# Side-chain recognition between a nanobody and ribosomal protein bL17

Bacterial large ribosomal subunit protein bL17 poses a mixed chemical problem. Its helices and neighboring strands expose nonpolar side chains among amides and arginines, so a binder must cover greasy surface while finding partners for the polar groups it removes from water.

Target sequence: MKHQKNFKRLNMAGPLRMAVLRNQVISLIMNGSLTTTKARAKEARRFAERLVTLARGGNEMTLRRRAKALLPYKEEALVKLFKEIAPRYIERPGGYTRVLLLGRRMSDTAEMARIEWV

Starting nanobody sequence: QVQLVESGGGLVQAGGSLRLSCAASGFTFSINAMAWFRRAPGKEREFVAAILTRTGQTFYTDSVKGRFTISRDHAKNTVSLQMNSLRPEDTAVYYCATNLGDDDFEYWGQGTRVTVSA

Backbone model:
Amino acid sequence: MKHQKNFKRLNMAGPLRMAVLRNQVISLIMNGSLTTTKARAKEARRFAERLVTLARGGNEMTLRRRAKALLPYKEEALVKLFKEIAPRYIERPGGYTRVLLLGRRMSDTAEMARIEWV
Amino acid sequence: QVQLVESGGGLVQAGGSLRLSCAASGFTFSINAMAWFRRAPGKEREFVAAILTRTGQTFYTDSVKGRFTISRDHAKNTVSLQMNSLRPEDTAVYYCATNLGDDDFEYWGQGTRVTVSA
């Protein structure tokens, strides 16, 4: 709890946290998997699956523009989302990722997880 | 095992420049952000700058904007802090930190001392 006070005092916790979430989802898209804390993996899952649901509607300008609004920094990631990832899940009603628990790390006992595409 | 090693600290006159470097090794998972913090004698550790590893987005505390530049060498997995127009109040131990978790950055270096003489 003391650590959250430091970030909130700096008036950057919200913007930095959102930037980290987008960064992590880009990593998942580009690398196929992501290892992070369980809490971060669950956040990344929600955001990534929202993007897949959007993108599986088709590779068209309106959907690309909406996806870019959610994930604005890496056009390469958007291309991969629409052309490679989303087509895999056209027939799937949801659940495009899995979160695998990896146990606790030694330094702060945080529960670690890997998120990957199904 | 995870290691963060800072270098580049030293003694410099006011108005001068220093470049700090931090090498990150031993990570088996994606690093989401790299940052610099500093602790002046008798003061709490404070945020200086951060960079996102996939987007390149940067964040700075107000007191260093326009004077300090954070950058990352992807190939070498290093982060640097170019510090220009140094002032005596920049005197501190500078810490490299990586991987923003739920509460704070998860991994920390041992620090490098910067002393700015009047």
């Amino acid at each position: 709890m003391k650590h959250q006070k430091n970030f909130k005092r700096l008036n950057m916790a919200g913007p930095l946290r959102m930037a980290v979430l987008r960064n992590q989802v880009i990593s998942l898209i580009m690398n196929g998997s992501l290892t992070t804390t369980k809490a971060r993996a669950k956040e990344a899952r929600r955001f990534a699956e929202r993007l897949v649901t959007l993108a599986r509607g088709g590779n068209e300008m309106t959907l690309r523009r909406r996806a870019k609004a959610l994930l604005p920094y890496k056009e390469e990631a958007l291309v991969k989302l629409f052309k490679e990832i989303a087509p895999r899940y056209i027939e799937r009603p949801g659940g495009y990722t899995r979160v695998l628990l990896l146990g606790r790390r030694m330094s702060d006992t945080a529960e670690m997880a890997r998120i990957e595409w199904v | 095992q995870v290691q963060l090693v800072e270098s580049g600290g030293g003694l410099v006159q006011a108005g001068g420049s220093l470049r700090l470097s931090c090498a990150a090794s031993g990570f088996t998972f994606s690093i989401n952000a790299m940052a610099w913090f500093r602790r002046a004698p008798g003061k709490e550790r404070e945020f200086v700058a951060a960079i996102l590893t996939r987007t390149g987005q940067t964040f700075y505390t107000d007191s260093v904007k326009g004077r300090f530049t954070i950058s990352r060498d992807h190939a070498k997995n290093t982060v640097s802090l170019q510090m220009n127009s140094l002032r005596p109040e920049d005197t501190a131990v500078y810490y490299c930190a990586t991987n923003l978790g739920d509460d704070d950055f998860e991994y920390w270096g041992q620090g490098t001392r910067v002393t700015v003489s009047a």

All structures and outcomes here come from computation, not measurement. Numbering is sequential along each chain and follows no antibody scheme. Each round makes substitutions in the reference, the best nanobody so far, and is compared with it.

## Round 1: T to R at position 55, D to S at position 104

Changing T to R at position 55 and D to S at position 104 lowers predicted affinity. In the reference, CDR2 residue T55 makes a backbone hydrogen bond to target N23 and rests against target Y73, while CDR3 residue D104 only grazes target F7. The variant has no reliable pose, and neither substitution can be singled out.

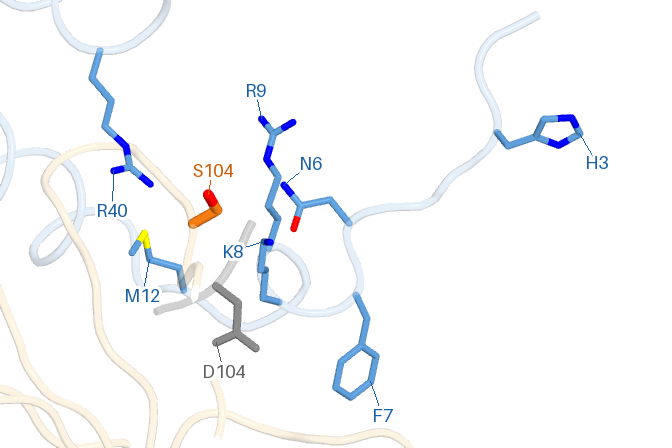
D to S at position 104, with the old side chain gray, the new one orange, and target residues including F7 and R40 blue. In every panel, a dashed line is a polar contact in that particular model; the text follows the consensus of the predictions, so the two can differ.

## Round 2: F to Y at position 59, L to F at position 100

The calculation disfavors F to Y at position 59 with L to F at position 100. Binder F59 covers target M12, P15, L16 and A19, and binder L100 lies against target L16 and V20. An added hydroxyl or bulkier ring may fit this nonpolar surface poorly, though the new contacts are uncertain.

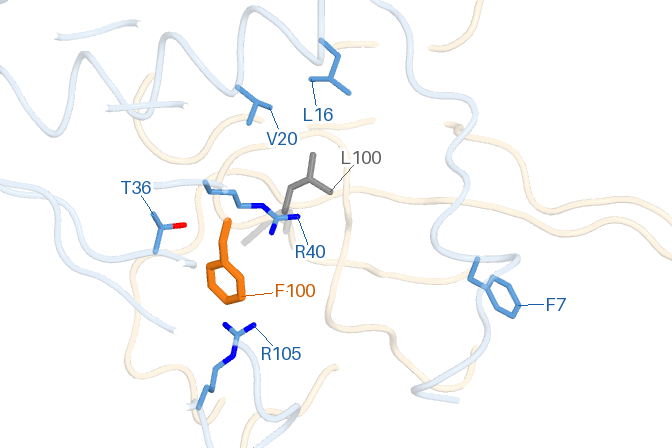
L to F at position 100, with target L16, V20 and R40.

## Round 3: T to H at position 53, D to H at position 104

With T to H at position 53 and D to H at position 104, the nanobody is expected to be a weaker binder. Its T53 hydrogen-bonds to target N23, a geometry that an imidazole may not reproduce. No dependable pose is available to check this.

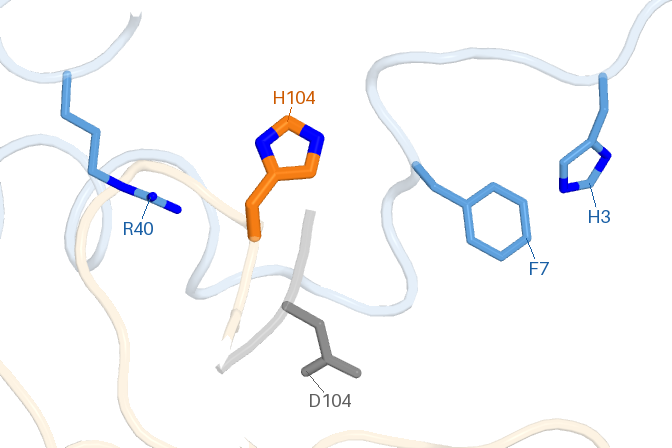
D to H at position 104, with target H3, F7 and R40.

## Round 4: G to R at position 101, Y to F at position 107

G to R at position 101 with Y to F at position 107 comes out behind in the prediction. Binder G101 makes a backbone hydrogen bond to target R40, and binder Y107 hydrogen-bonds to target R105. The variant cannot be placed confidently, but charge repulsion and the missing hydroxyl are plausible costs.

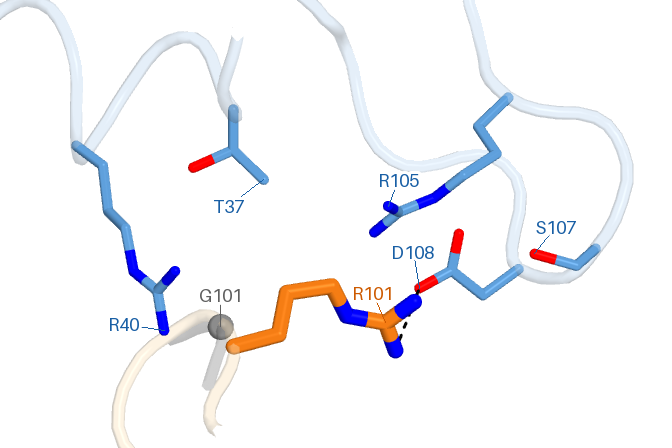
G to R at position 101, with target T37, R40 and R105.

## Round 5: F to Y at position 59, D to F at position 104

Predicted affinity is lower for F to Y at position 59 with D to F at position 104. The new contacts are unresolved. Both Y59 variants fall behind, suggesting that the patch around target L16 prefers phenylalanine, although neither tests tyrosine alone.

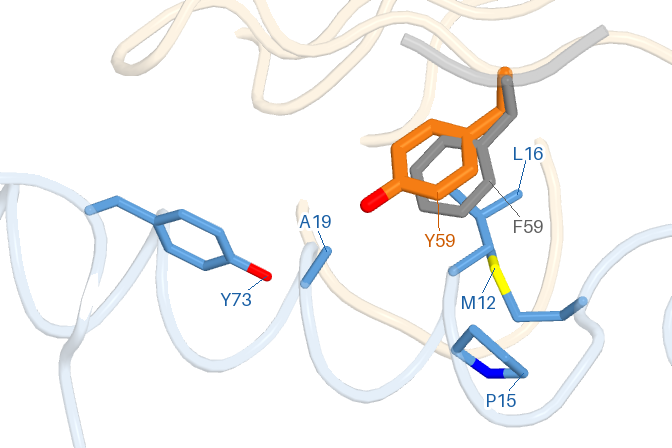
F to Y at position 59, with target M12, P15, L16 and A19.

## Round 6: N to E at position 32, L to D at position 52

Combining N to E at position 32 and L to D at position 52 is disfavored by the calculation. Binder N32 touches target V20 and Q24, and binder L52 covers target A19, V20 and N23. Burying carboxylates on this uncharged surface is probably costly, though no trustworthy pose emerges.

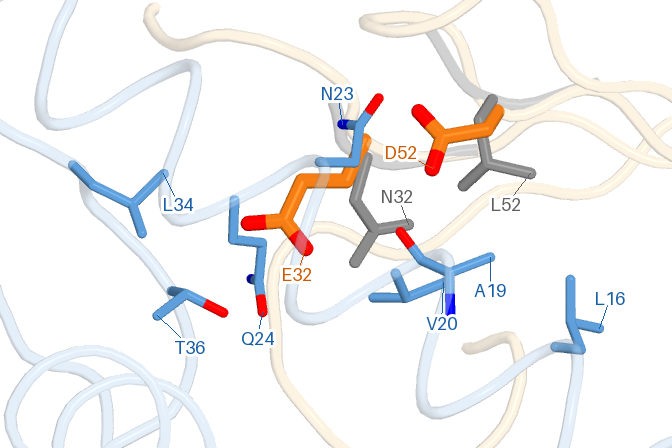
N to E at position 32 and L to D at position 52, overlaid on the reference pose, with target A19, V20, N23 and Q24.

## Round 7: D to M at position 103

D to M at position 103 comes out behind in the prediction. Binder D103 merely brushes target F7 and the methionine's placement is uncertain, so the contacts offer no explanation.

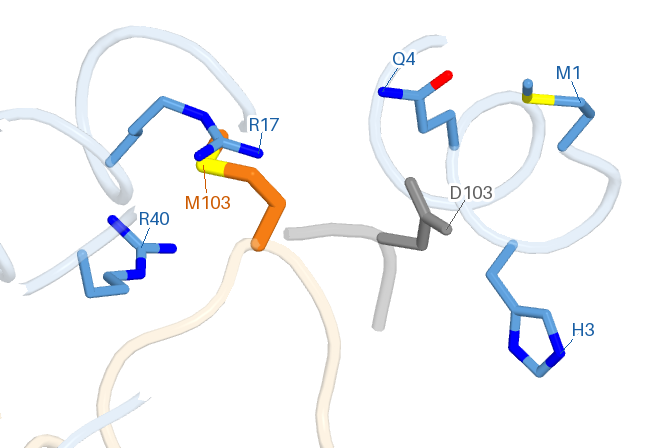
D to M at position 103, overlaid on the reference pose, with target Q4, R17 and R40.

## Round 8: D to G at position 102

D to G at position 102 is favored by the calculation and enters the reference. A backbone hydrogen bond to target R17 gives way to faint contacts with target M12, T37 and R40. However, binder G101 gains a backbone hydrogen bond to target T36, and binder D103 now forms salt bridges with target R17 and R40. Glycine's flexibility may let CDR3 position these neighbors better.

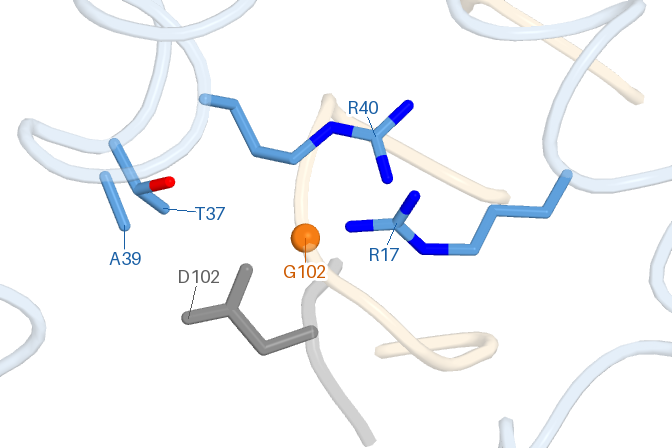
D to G at position 102, with target R17, T37 and R40.

## Round 9: D to M at position 103

Repeated beside G102, D to M at position 103 gives much lower predicted affinity. Methionine cannot keep the aspartate's salt bridges to target R17 and R40, a likely cost in this background, and no reliable alternative pose appears.

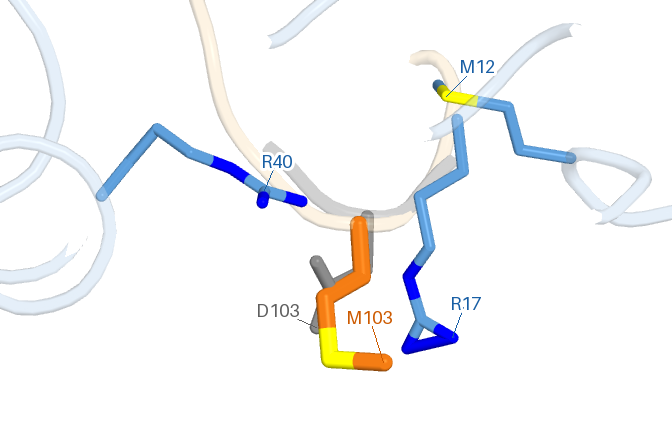
D to M at position 103, with target M12, R17 and R40.

## Round 10: Q to I at position 57

The calculation strongly disfavors Q to I at position 57. Binder Q57 both leans on target Y73 and hydrogen-bonds to it. Isoleucine's side chain cannot supply that bond, which may explain the result, although its pose is uncertain.

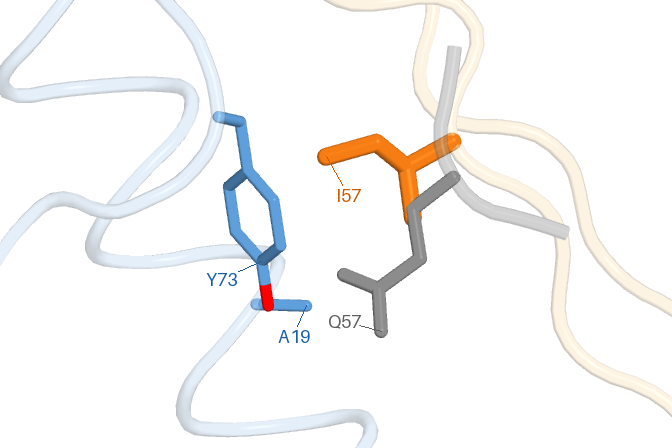
Q to I at position 57, with target A19 and Y73.

## Round 11: F to W at position 29, N to L at position 32

F to W at position 29 with N to L at position 32 is expected to make a much weaker binder. In CDR1, F29 sits against target T35, R105 and M112, while N32 now hydrogen-bonds to target N23. Either the larger ring or the lost amide could be responsible, and the variant's contacts are unresolved.

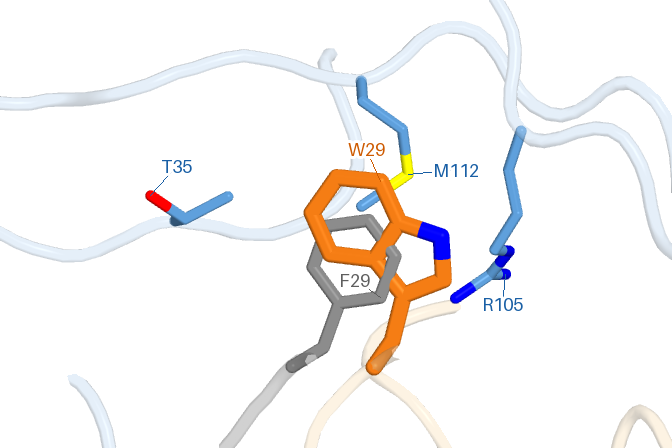
F to W at position 29, with target T35, R105 and M112.

## Round 12: R to M at position 54, D to I at position 104

Predicted affinity is higher with R to M at position 54 and D to I at position 104, and both are carried forward. Binder M54 keeps the backbone hydrogen bond to target N23 and the packing against N23, I26 and S27, but loses arginine's hydrogen bonds to target S27 and N31. Position 104 trades a hydrogen bond to target N11 for glancing contacts with target K8, R9 and M12. Methionine may offer similar packing without the cost of burying a charge, but this round does not separate the substitutions.

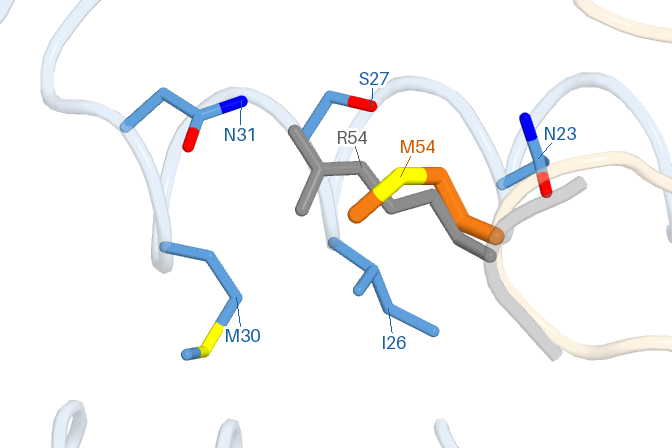
R to M at position 54, with target N23, I26, S27, M30 and N31.

## Round 13: D to M at position 103, I to D at position 104

D to M at position 103 with I to D at position 104 comes out ahead in the prediction and becomes the reference. The pose shifts. Binder M103 gives up the salt bridges and nestles against target Q4, F7, A13, L16 and R17, while binder D104 takes over pairing with target R40. Binder S30 gains contact with target L34 and hydrogen bonds to target T35, although some packing on target L10, M12 and S107 is lost.

This design differs from the round 9 variant only in having M54 instead of R54. The prediction therefore favors methionine at 54 in this background, though the contacts do not explain its coupling to CDR3.

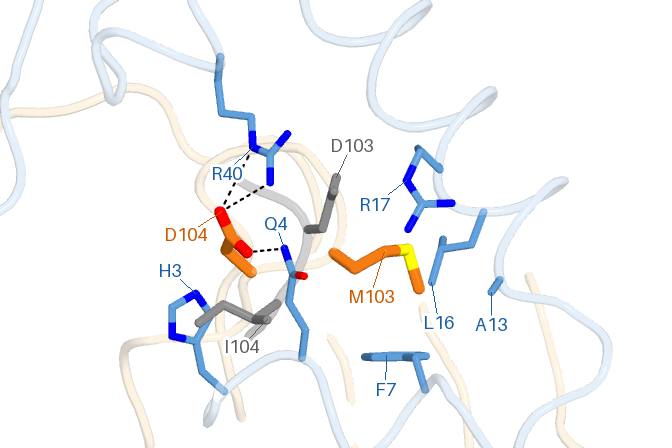
D to M at position 103 and I to D at position 104, with target F7, L16, R17 and R40.

## Round 14: G to Y at position 101, F to E at position 105

G to Y at position 101 with F to E at position 105 falls far behind in the prediction. Tyrosine presses against target T36, T37 and R40, where glycine makes little contact, but glutamate abandons phenylalanine's packing on target F7. The pose shifts and CDR1 loses contacts with target L34 and T35. These losses may outweigh the new packing.

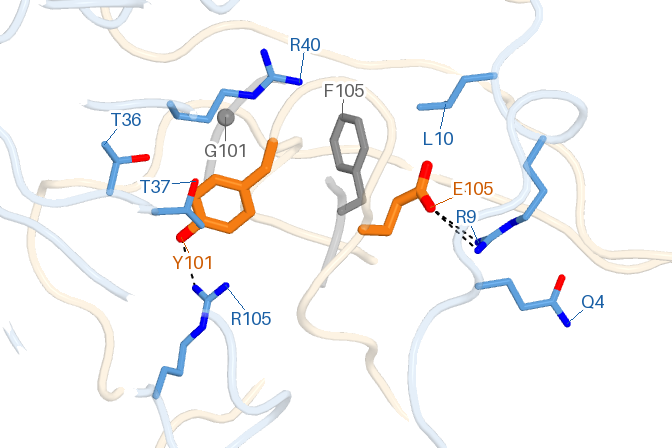
G to Y at position 101 and F to E at position 105, with target Q4, T36, T37 and R40.

## Round 15: L to I at position 100

L to I at position 100 lowers predicted affinity. In this reference, L100 makes backbone hydrogen bonds to target Q24 and T36, whereas I100 only skims target T35, T36 and M112. Binder S30 and F47 also lose contacts. Side-chain shape may govern how this backbone settles, which is compatible with round 2.

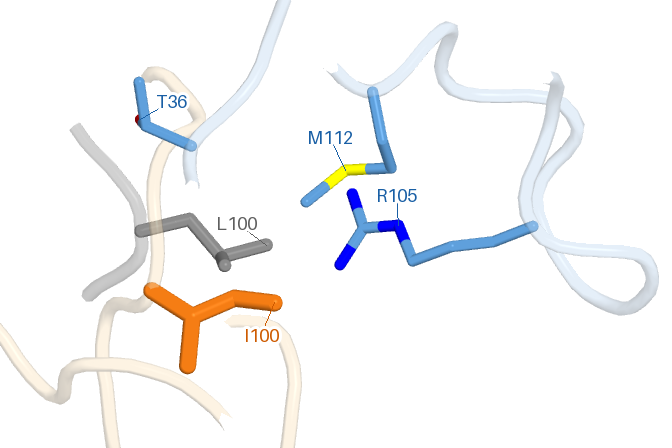
L to I at position 100, with target T36, R105 and M112.

## Round 16: Q to W at position 57

With Q to W at position 57, the nanobody is expected to be a far weaker binder. Tryptophan covers target A19 and Y73 but loses the hydrogen bond to Y73. Binder N32 gains a hydrogen bond to target N23 while binder T53 loses one, and binder S30 and F47 lose packing. Together with round 10, this suggests that nonpolar contact cannot replace glutamine's amide.

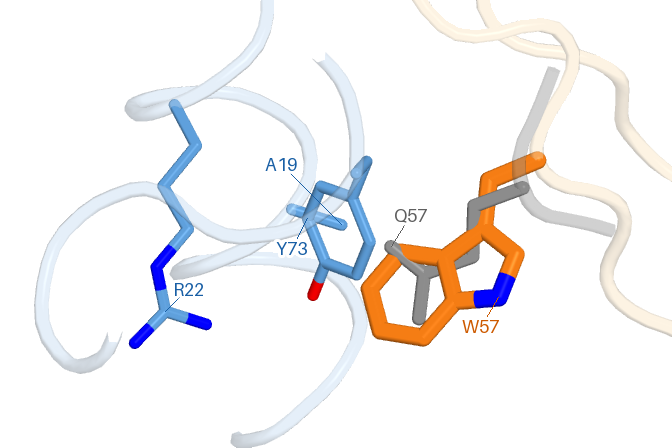
Q to W at position 57, with target A19, R22 and Y73.

## What bL17 asks of a binder

The best design is that of round 13, with predicted affinity far above the start. It carries R to M at position 54, D to G at position 102 and D to M at position 103.

Final sequence: QVQLVESGGGLVQAGGSLRLSCAASGFTFSINAMAWFRRAPGKEREFVAAILTMTGQTFYTDSVKGRFTISRDHAKNTVSLQMNSLRPEDTAVYYCATNLGGMDFEYWGQGTRVTVSA

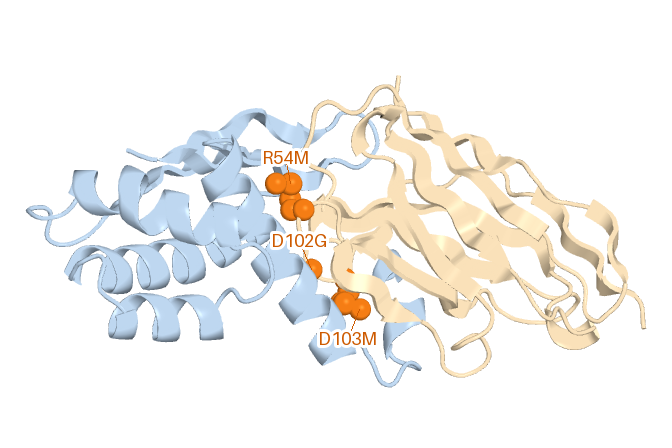
The whole final complex, with the target pale blue, the binder pale orange, and side chains that differ from the start as orange spheres.

The predictions favor a binder that covers the target's nonpolar helical surface with L52 and F59, surrounds target N23 with backbone hydrogen bonds from positions 32 and 53 to 55, and offers the Q57 amide to target Y73. Binder F29 and S30 hold the strand around target T35. In CDR3, the favored arrangement has leucine at 100, flexible glycine at 102, an acid facing target R40 and an aromatic ring against target F7. Methionine at 103 is favored only in the design that also has methionine at 54.

The calculation disfavors isoleucine or tryptophan at 57 and isoleucine at 100. Less certainly, because these substitutions come in pairs, it also argues against acids at 32, 52 and 105, tyrosine at 59, and large side chains at 101.